Side-chain swaps in a minibinder against an ABM domain protein

The surface covered by the binder ran from a helical stretch of the target, across a proline-containing loop, to the edge of a sheet, mixing nonpolar side chains with charges and exposed backbone. The target was an ABM domain-containing protein from the leotiomyceta fungi, and the binder had 68 residues in three helices. All structures and binding effects described here were computed, not measured.

Target sequence: MSTEIINQVAILSPKPERREELVAQLASITRQVQENEPETLVYYAFFTVHTNEIIIVERYLNQAALERHRAAPYFQELIKRAPALLAKPLELKSGSQLLGGSAQVNRL

Starting binder: DEEEEEELEELEEELNRLIARIKNPRLARFFRNLLREYREEWKEEGPAEGIEALRFFIEMIRQILRFQ

Modelled complex:
């Protein structure tokens, strides 16, 4: 059963020699998400502190928005290059937001 | 060599079965085309190269299928 909002993280483990290349590709993908996917509500990446991983935090308005992302040429290009860029296949975790499970960070 | 060709054949069968479960038609077509491209490379490089790539794609499709 699909939920209205989709929350997902992707966990990427770059090959050490391809780390900069992966970072550059993810920066390009992020810009293209901003430009082309108005229904993708959150899309950003960060390095883990100790495990040489990149986490992409993703939020989609609904399942259709997620499927549009998966059909995008820049997503497909990342998948095509994944065996050359990644030490192991990407991992996905996905789920619904907990009821009452967010805080608004407008304290600045 | 012969074990590698047999393993490659098994992996291709699994990959095709997984691709058939992809509901997104543009994504399914992408993976079908990707497999075709890699098969042309393996004919020249040998089955060992293909085995590694197919294992990658199989696991990635399994991840995608869990959340479609």
């Amino acid at each position: 059963m699909s939920t209205e909002i989709i929350n997902q993280v992707a966990i990427l483990s770059p090959k050490p020699e391809r780390r900069e290349e992966l970072v550059a590709q993810l920066a390009s993908i992020t810009r293209q998400v901003q430009e082309n996917e108005p229904e993708t509500l959150v899309y950003y990446a960060f390095f883990t502190v100790h495990t040489n991983e990149i986490i992409i935090v993703e939020r989609y308005l609904n399942q259709a928005a997620l499927e549009r992302h998966r059909a995008a040429p820049y997503f497909q290009e990342l998948i095509k290059r994944a065996p050359a860029l990644l030490a192991k296949p990407l991992e996905l975790k996905s789920g619904s937001q907990l009821l009452g499970g967010s805080a608004q960070v407008n304290r600045l | 060599d012969e074990e590698e060709e047999e393993e490659l054949e098994e992996l291709e069968e699994e990959l095709n079965r997984l691709i058939a479960r992809i509901k997104n038609p543009r994504l399914a077509r992408f993976f079908r085309n990707l497999l075709r491209e890699y098969r042309e490379e393996w004919k020249e490089e040998g089955p060992a190269e293909g085995i590694e790539a197919l294992r990658f794609f199989i696991e990635m499709i399994r991840q995608i299928l869990r959340f479609q």

At each step a script made swaps in the best design so far, the incumbent. Target residues are always labelled as such; all others belong to the binder.

Step 1 evaluated K23R, P47I, F56H and M60T. K23 and P47 had no lasting target contact. On helix 3, F56 covered target A82, P83, L86, K88 and P89, while M60 reached target I79, A82, P89 and L90. This binder was predicted to bind more strongly than the start and became the incumbent. H56 kept all but target A82, T60 kept only target I79, and A53 gained target P83. Smaller side chains may have let the helix settle closer, though no swap could be credited alone.

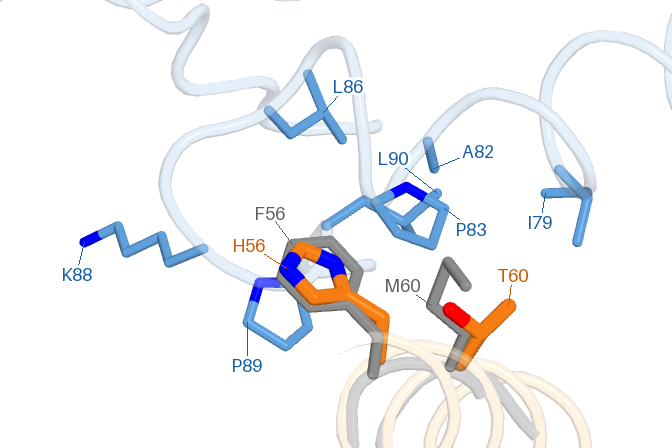
F56H and M60T near target I79, P83 and P89, with old side chains gray, new ones orange and target residues blue. These views use one predicted model apiece and draw its polar contacts as dashes; the text follows the consensus of the predictions, so the two can differ.

Step 2 made R26W, F31L, R55E and I64P. On helix 2, R26 rested against target A71 and F31 against target I79; on helix 3, R55 grazed target P89 and I64 target R70 and L92. Per the model, the set probably lowered affinity greatly. The binder could not be placed reliably, leaving no contacts to read. Proline, which breaks a helix's hydrogen bonding, was a natural suspect.

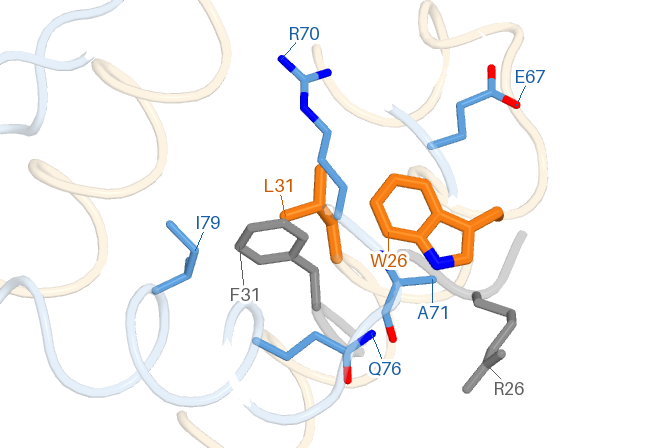
R26W and F31L with target A71, Q76 and I79.

Step 3 combined F57L, E59D, Q63N and Q68L. F57 touched target P83, E59 touched target P89, and Q68 brushed target Q63 and E67. The binder's Q63 lay along target E91 and L92, hydrogen-bonding to the latter's backbone. For predicted binding, the combination was severely detrimental. No trustworthy pose emerged, but asparagine may have been too short to reach the strand.

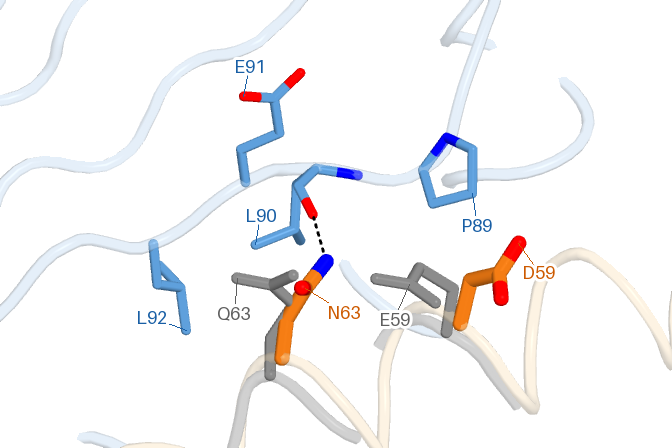
Q63N and E59D with target P89, E91 and L92.

Step 4 evaluated Q63K, at that same strand contact, and F67L, in the C-terminal tail, where the ring covered target L92, K93 and S94. This binder was predicted to bind far more weakly than the incumbent. K63 bonded to the backbone of target L90 instead, and L67 missed target K93, although H56 gained target A82. The displaced bond, the lost ring or both could have been responsible.

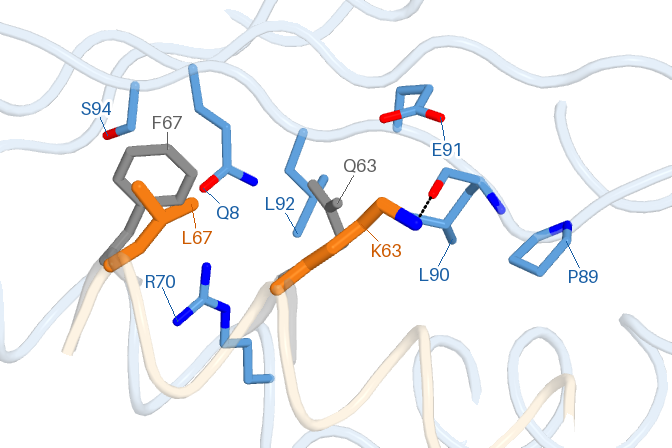
F67L and Q63K with target L90, L92 and S94.

Step 5 made N24Q, F30I, E37R and E52L. Loop residue N24 hydrogen-bonded to the side chain and backbone of target E67. On helix 2, F30 lay across target Q76, I79 and K80, and E37 formed a salt bridge with that lysine; E52 had no steady partner. The model suggested sharply lower affinity. Q24 lost the hydrogen bonds, I30 kept only target Q76, and R37 put a positive charge beside target K80. These costs seemingly outweighed a new bond from Y38 to the lysine's backbone.

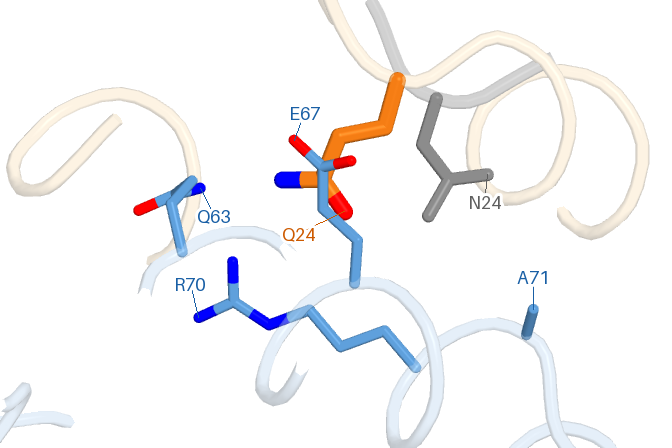
N24Q with target E67, R70 and A71.

Step 6 combined N24I, E59D, I64Y and Q68R. N24 had bonded to target E67 and E59 had touched target P89, while I64 and Q68 made only glancing contacts. For modelled binding, the set was detrimental. Y64 engaged target R70 and L92, and D59 kept its contact, but R26 left target A71 and F67 left target K93. Isoleucine's inability to replace asparagine's hydrogen bonds probably contributed.

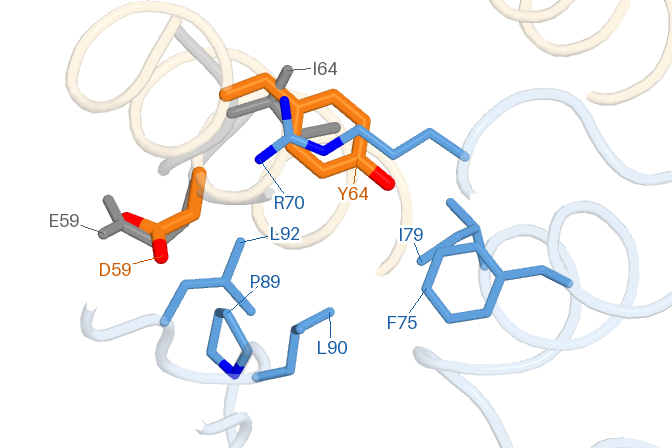
I64Y and E59D with target R70, P89 and L92.

Step 7 evaluated R55M, H56W, I64D and F67N. H56 had nestled against target P83, L86, K88 and P89, and F67 against the target strand; R55 and I64 were marginal contacts. This binder was expected to bind much more weakly than the incumbent. Its position on the target was uncertain. Making two hydrophobic side chains polar may have undermined the C-terminal end.

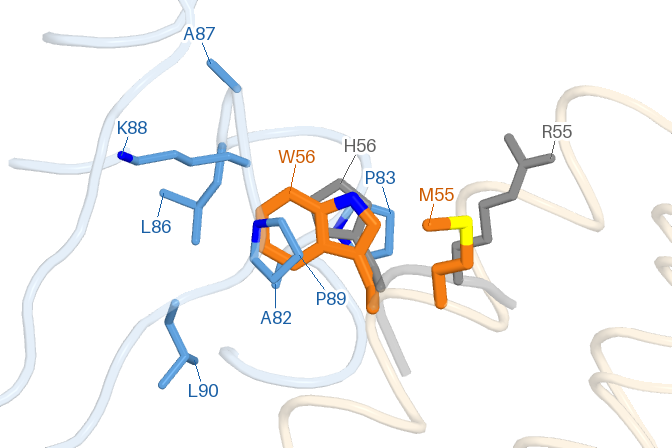
H56W and R55M with target P83, L86 and P89.

Step 8 paired H56N with Q63V, replacing the histidine on the target loop and the glutamine bonded to target L92. Per the model, the pair probably reduced affinity by a wide margin. N56 lost target L86 and K88, and F67 lost target K93. V63 still touched target L92, but valine has no side-chain hydrogen-bonding group. Helix 3 had apparently loosened at both sites.

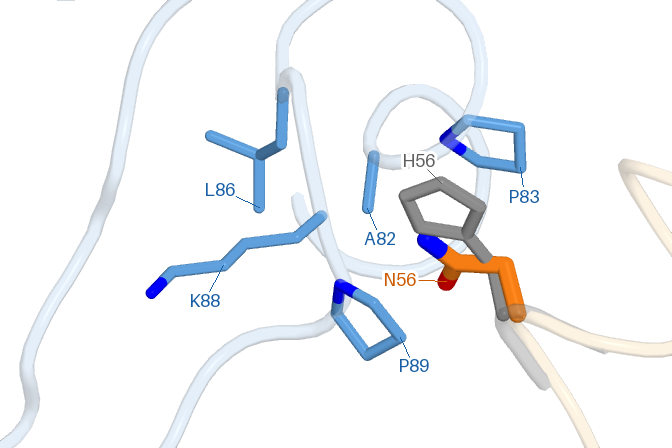
H56N with target P83, L86, K88 and P89.

Step 9 made N24S, L27E, R55M and H56F. N24 had bonded to target E67, L27 had leaned on target R70, and R55 and H56 had faced the target loop. The predicted effect on binding was detrimental. E27 stayed against the arginine without forming a salt bridge, and F56 recovered its original contacts. S24 only skimmed target E67, so the missing hydrogen bonds were again a plausible cost.

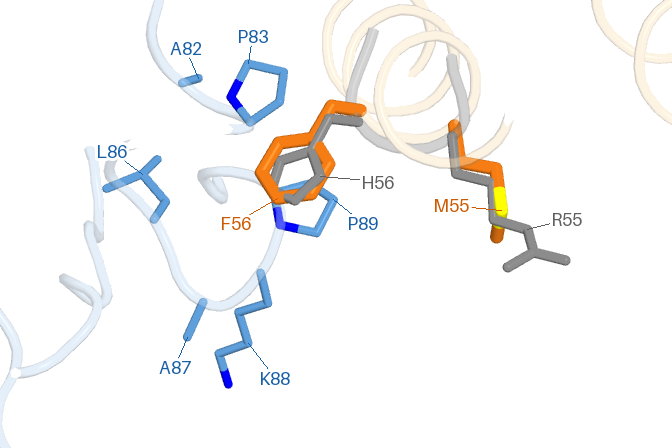
H56F and R55M with target A82, P83 and P89.

Step 10 evaluated L27F and F30A, neighbours on helix 2 that together covered target R70, Q76, I79 and K80. This binder was computed to bind far more weakly than the incumbent. A30 reached only target Q76, and N24 lost its bond to the side chain of target E67. F27 and L34 gained target Q76, and E41 paired with target K80, but these additions seemingly could not replace the ring at position 30.

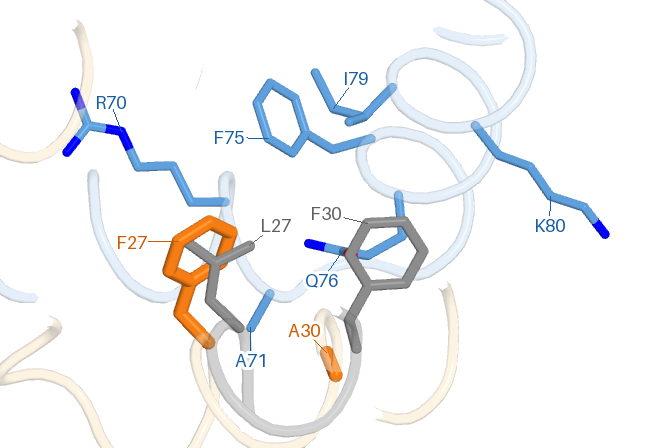
L27F and F30A with target R70, Q76, I79 and K80.

Step 11 combined E37L, R55K, F67A and Q68H. E37 had paired with target K80 and F67 had covered the target strand, while R55 and Q68 were peripheral. The model pointed to lower affinity. L37 hardly reached the lysine, and A67, though touching target L92 and bonding through its backbone to target S94, offered little surface. Losing the salt bridge and the ring was the likeliest explanation.

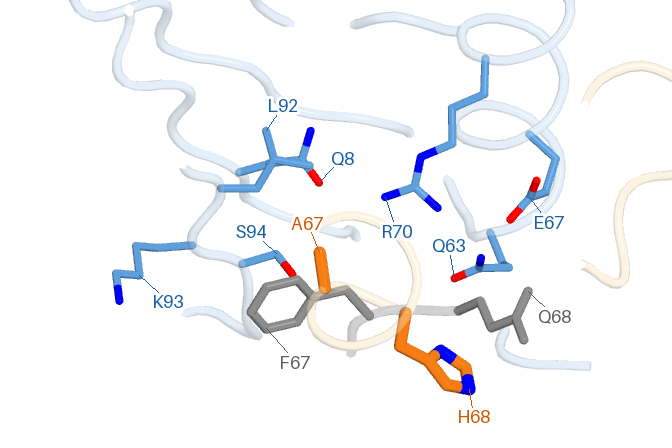
F67A and Q68H with target Q63, L92 and S94.

Step 12 made F30M, E37L, H56F and F57V. F30 and E37 had both engaged target K80, and H56 and F57 had shared target P83. For computed binding, these swaps were detrimental. M30 kept target Q76 and I79, but neither it nor L37 held the lysine. F56 added target A82, while V57 and A53 lost target P83. Both helices thus appeared to give up some grip.

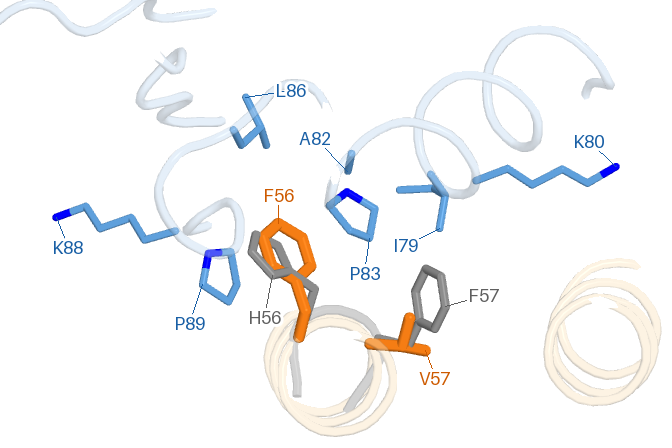
H56F and F57V with target A82, P83 and P89.

Step 13 evaluated E52D, R55S, H56D and F67L. E52 and R55 had offered little or no contact, whereas H56 covered the target loop and F67 the strand. This binder was predicted to bind much less strongly than the incumbent. D56 lost target L86 and K88, L67 lost target K93, and N24 lost its bond to the target E67 side chain. Like asparagine, aspartate looked too small to span the loop.

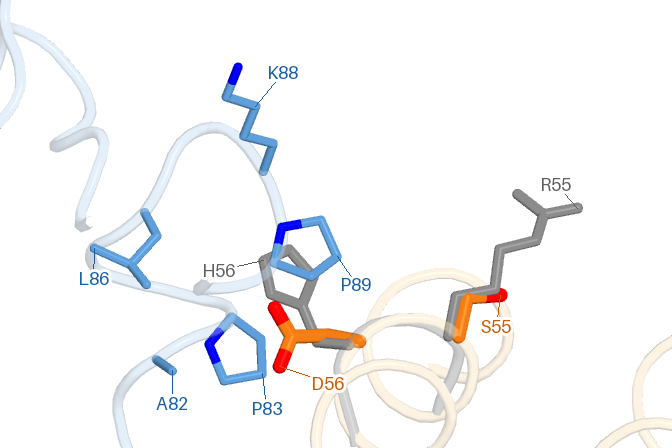
H56D and R55S with target P83, L86 and K88.

Step 14 combined F31L, R55M, H56W and F67Q. F31 had pressed against target I79, R55 and H56 had faced the loop, and F67 had covered target L92 through S94. Per the model, affinity probably fell steeply. L31 scarcely reached target I79. W56 covered the loop broadly, but A53 lost target P83, perhaps because tryptophan held the helix away. Q67 bonded to target S94, apparently without making up for these losses.

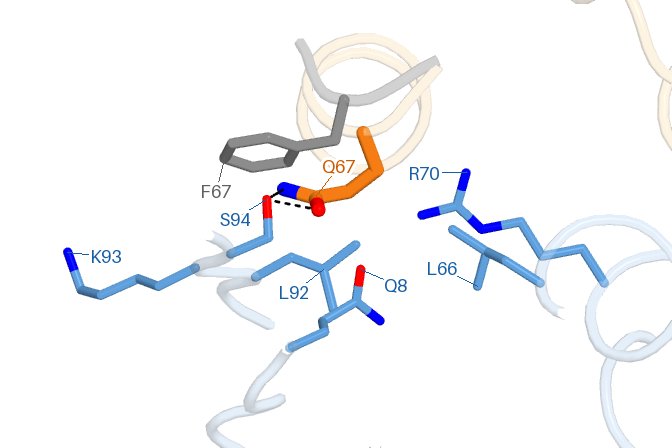
F67Q with target Q8, L92 and S94.

Step 15 paired R26A with R66A. R26 had rested against target A71, and R66, on helix 3, had no steady contact. For predicted binding, the pair was beneficial, and this design became the incumbent. A26 still touched target A71. F67 moved from target L92 and K93 to target I6 and L66, and its backbone bonded to target R70. That more hydrophobic seat, or less positive charge near the target arginine, may explain the gain; neither swap was tested alone.

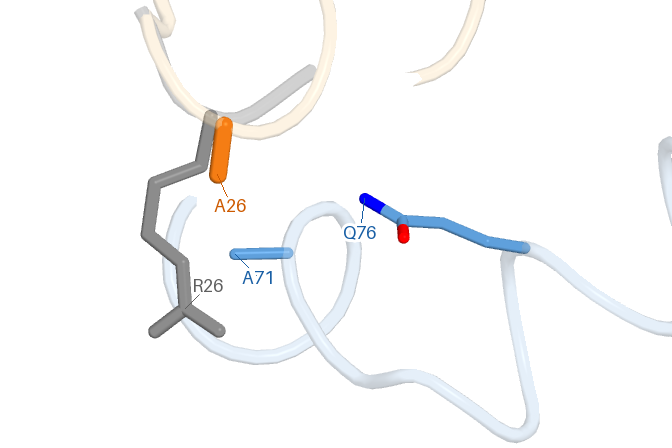
R26A with target A71 and Q76.

Step 16 evaluated F30L and F67Q. F30 had spanned target Q76, I79 and K80, and F67 had touched target I6, L66 and S94. This binder was expected to bind more weakly than the incumbent. L30 missed the lysine, while Q67 shifted toward target L92 and bonded to target S94, giving up the backbone bond to target R70. A polar contact seemed a poor exchange for aromatic packing.

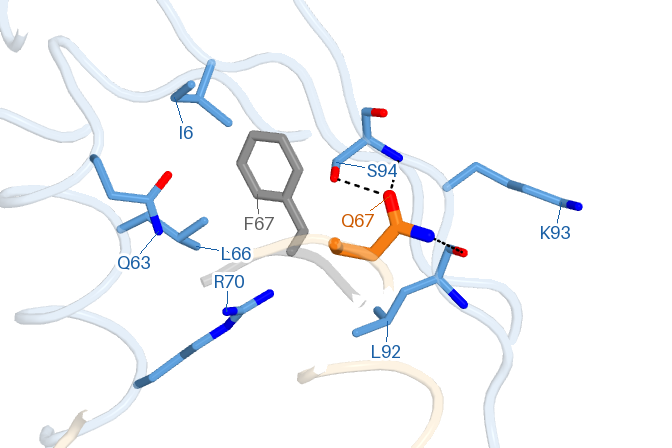
F67Q with target I6, L66, R70 and S94.

Step 17 made E37A, H56M, E59L and Q68K. E37 had paired with target K80, H56 now lay against target A82, P83, K88 and P89, E59 touched target P89, and Q68 remained peripheral. The model indicated a large drop in affinity. M56 and L59 stayed on the loop, but the salt bridge vanished, T60 left target I79, and F67 lost its bond to target R70. The cost was probably spread across the interface.

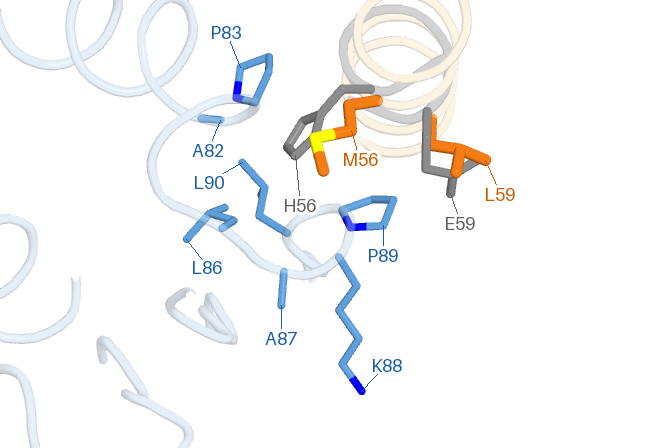
H56M and E59L with target P83, L86 and P89.

Step 18 paired E4L on helix 1 with W42M on helix 2; neither old residue touched the target consistently. For modelled binding, the pair was beneficial, and both swaps were carried forward. The new residues made no steady contact either, so the interface did not explain the gain. An effect on the binder's own fold was possible.

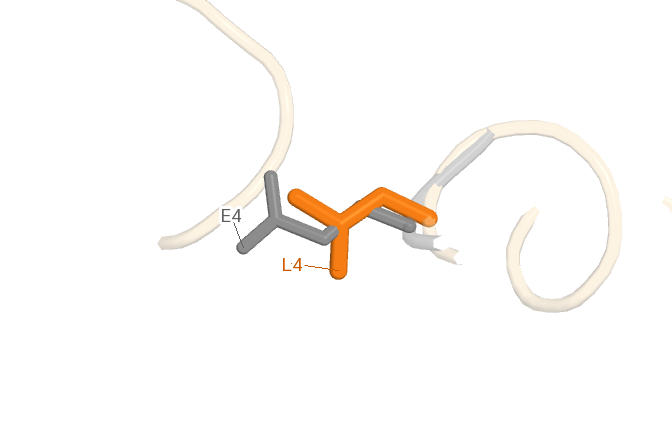
E4L, with no target residue near enough to be drawn.

Step 19 evaluated F30L and F67Q on this new incumbent, where F30 still spanned target Q76, I79 and K80, and F67 target I6, L66 and S94. This binder was predicted to bind more weakly. L30 again missed the lysine, H56 lost target K88, and T60 lost target I79. Q67 hydrogen-bonded to target L92 and S94, but the extra bonds again seemed unable to repay the loss of the rings.

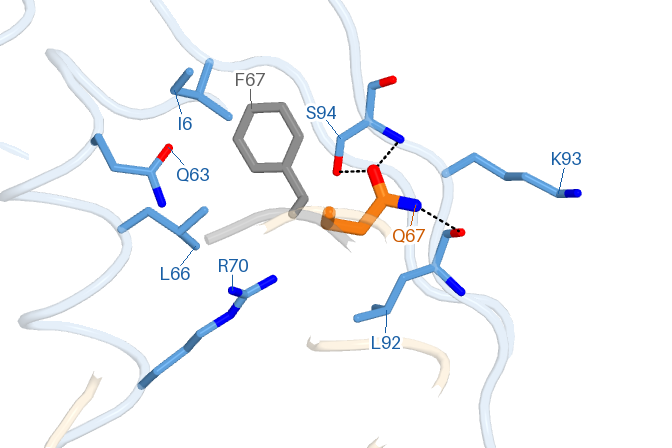
F67Q with target I6, L66, L92 and S94.

The best design came from step 18 and carried E4L, K23R, R26A, W42M, P47I, F56H, M60T and R66A. It was predicted to bind far better than the start, with a confidently modelled interface.

Final binder: DEELEEELEELEEELNRLIARIRNPALARFFRNLLREYREEMKEEGIAEGIEALRHFIETIRQILAFQ

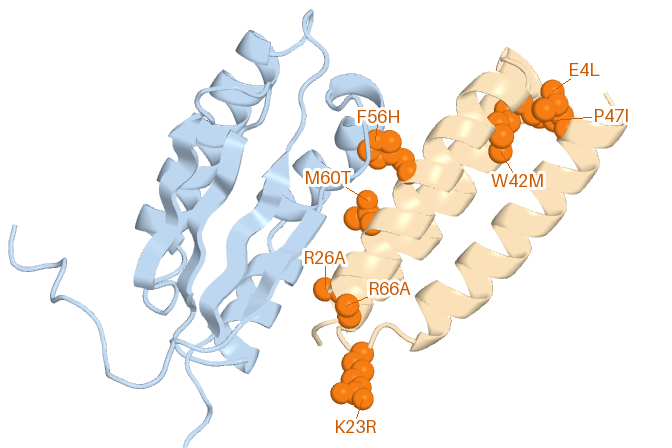
The final complex, with the target pale blue, the binder pale orange and side chains that differ from the start as orange spheres.

Along the target's helical stretch, the predictions favored asparagine at 24 to hydrogen-bond with target E67, leucine at 27 against target R70, phenylalanines at 30 and 31 over target I79, and leucine at 34 and glutamate at 37 beside target K80. Around target P83 and P89, they favored histidine at 56 together with a small threonine at 60, supported by A53, F57 and E59. At the sheet, they favored glutamine at 63 for the backbone of target L92, and phenylalanine at 67 against target I6 and L66. Alanine sufficed at 26.

Because swaps always came in groups, these preferences remained inferences. The predictions argued against trimming the rings at 30 and 67, removing or reversing the charge at 37, replacing the amides at 24 and 63, putting tryptophan or a short polar residue at 56, and placing proline late in helix 3. Designs that gave up those features scored worse in the model even when they gained contacts elsewhere.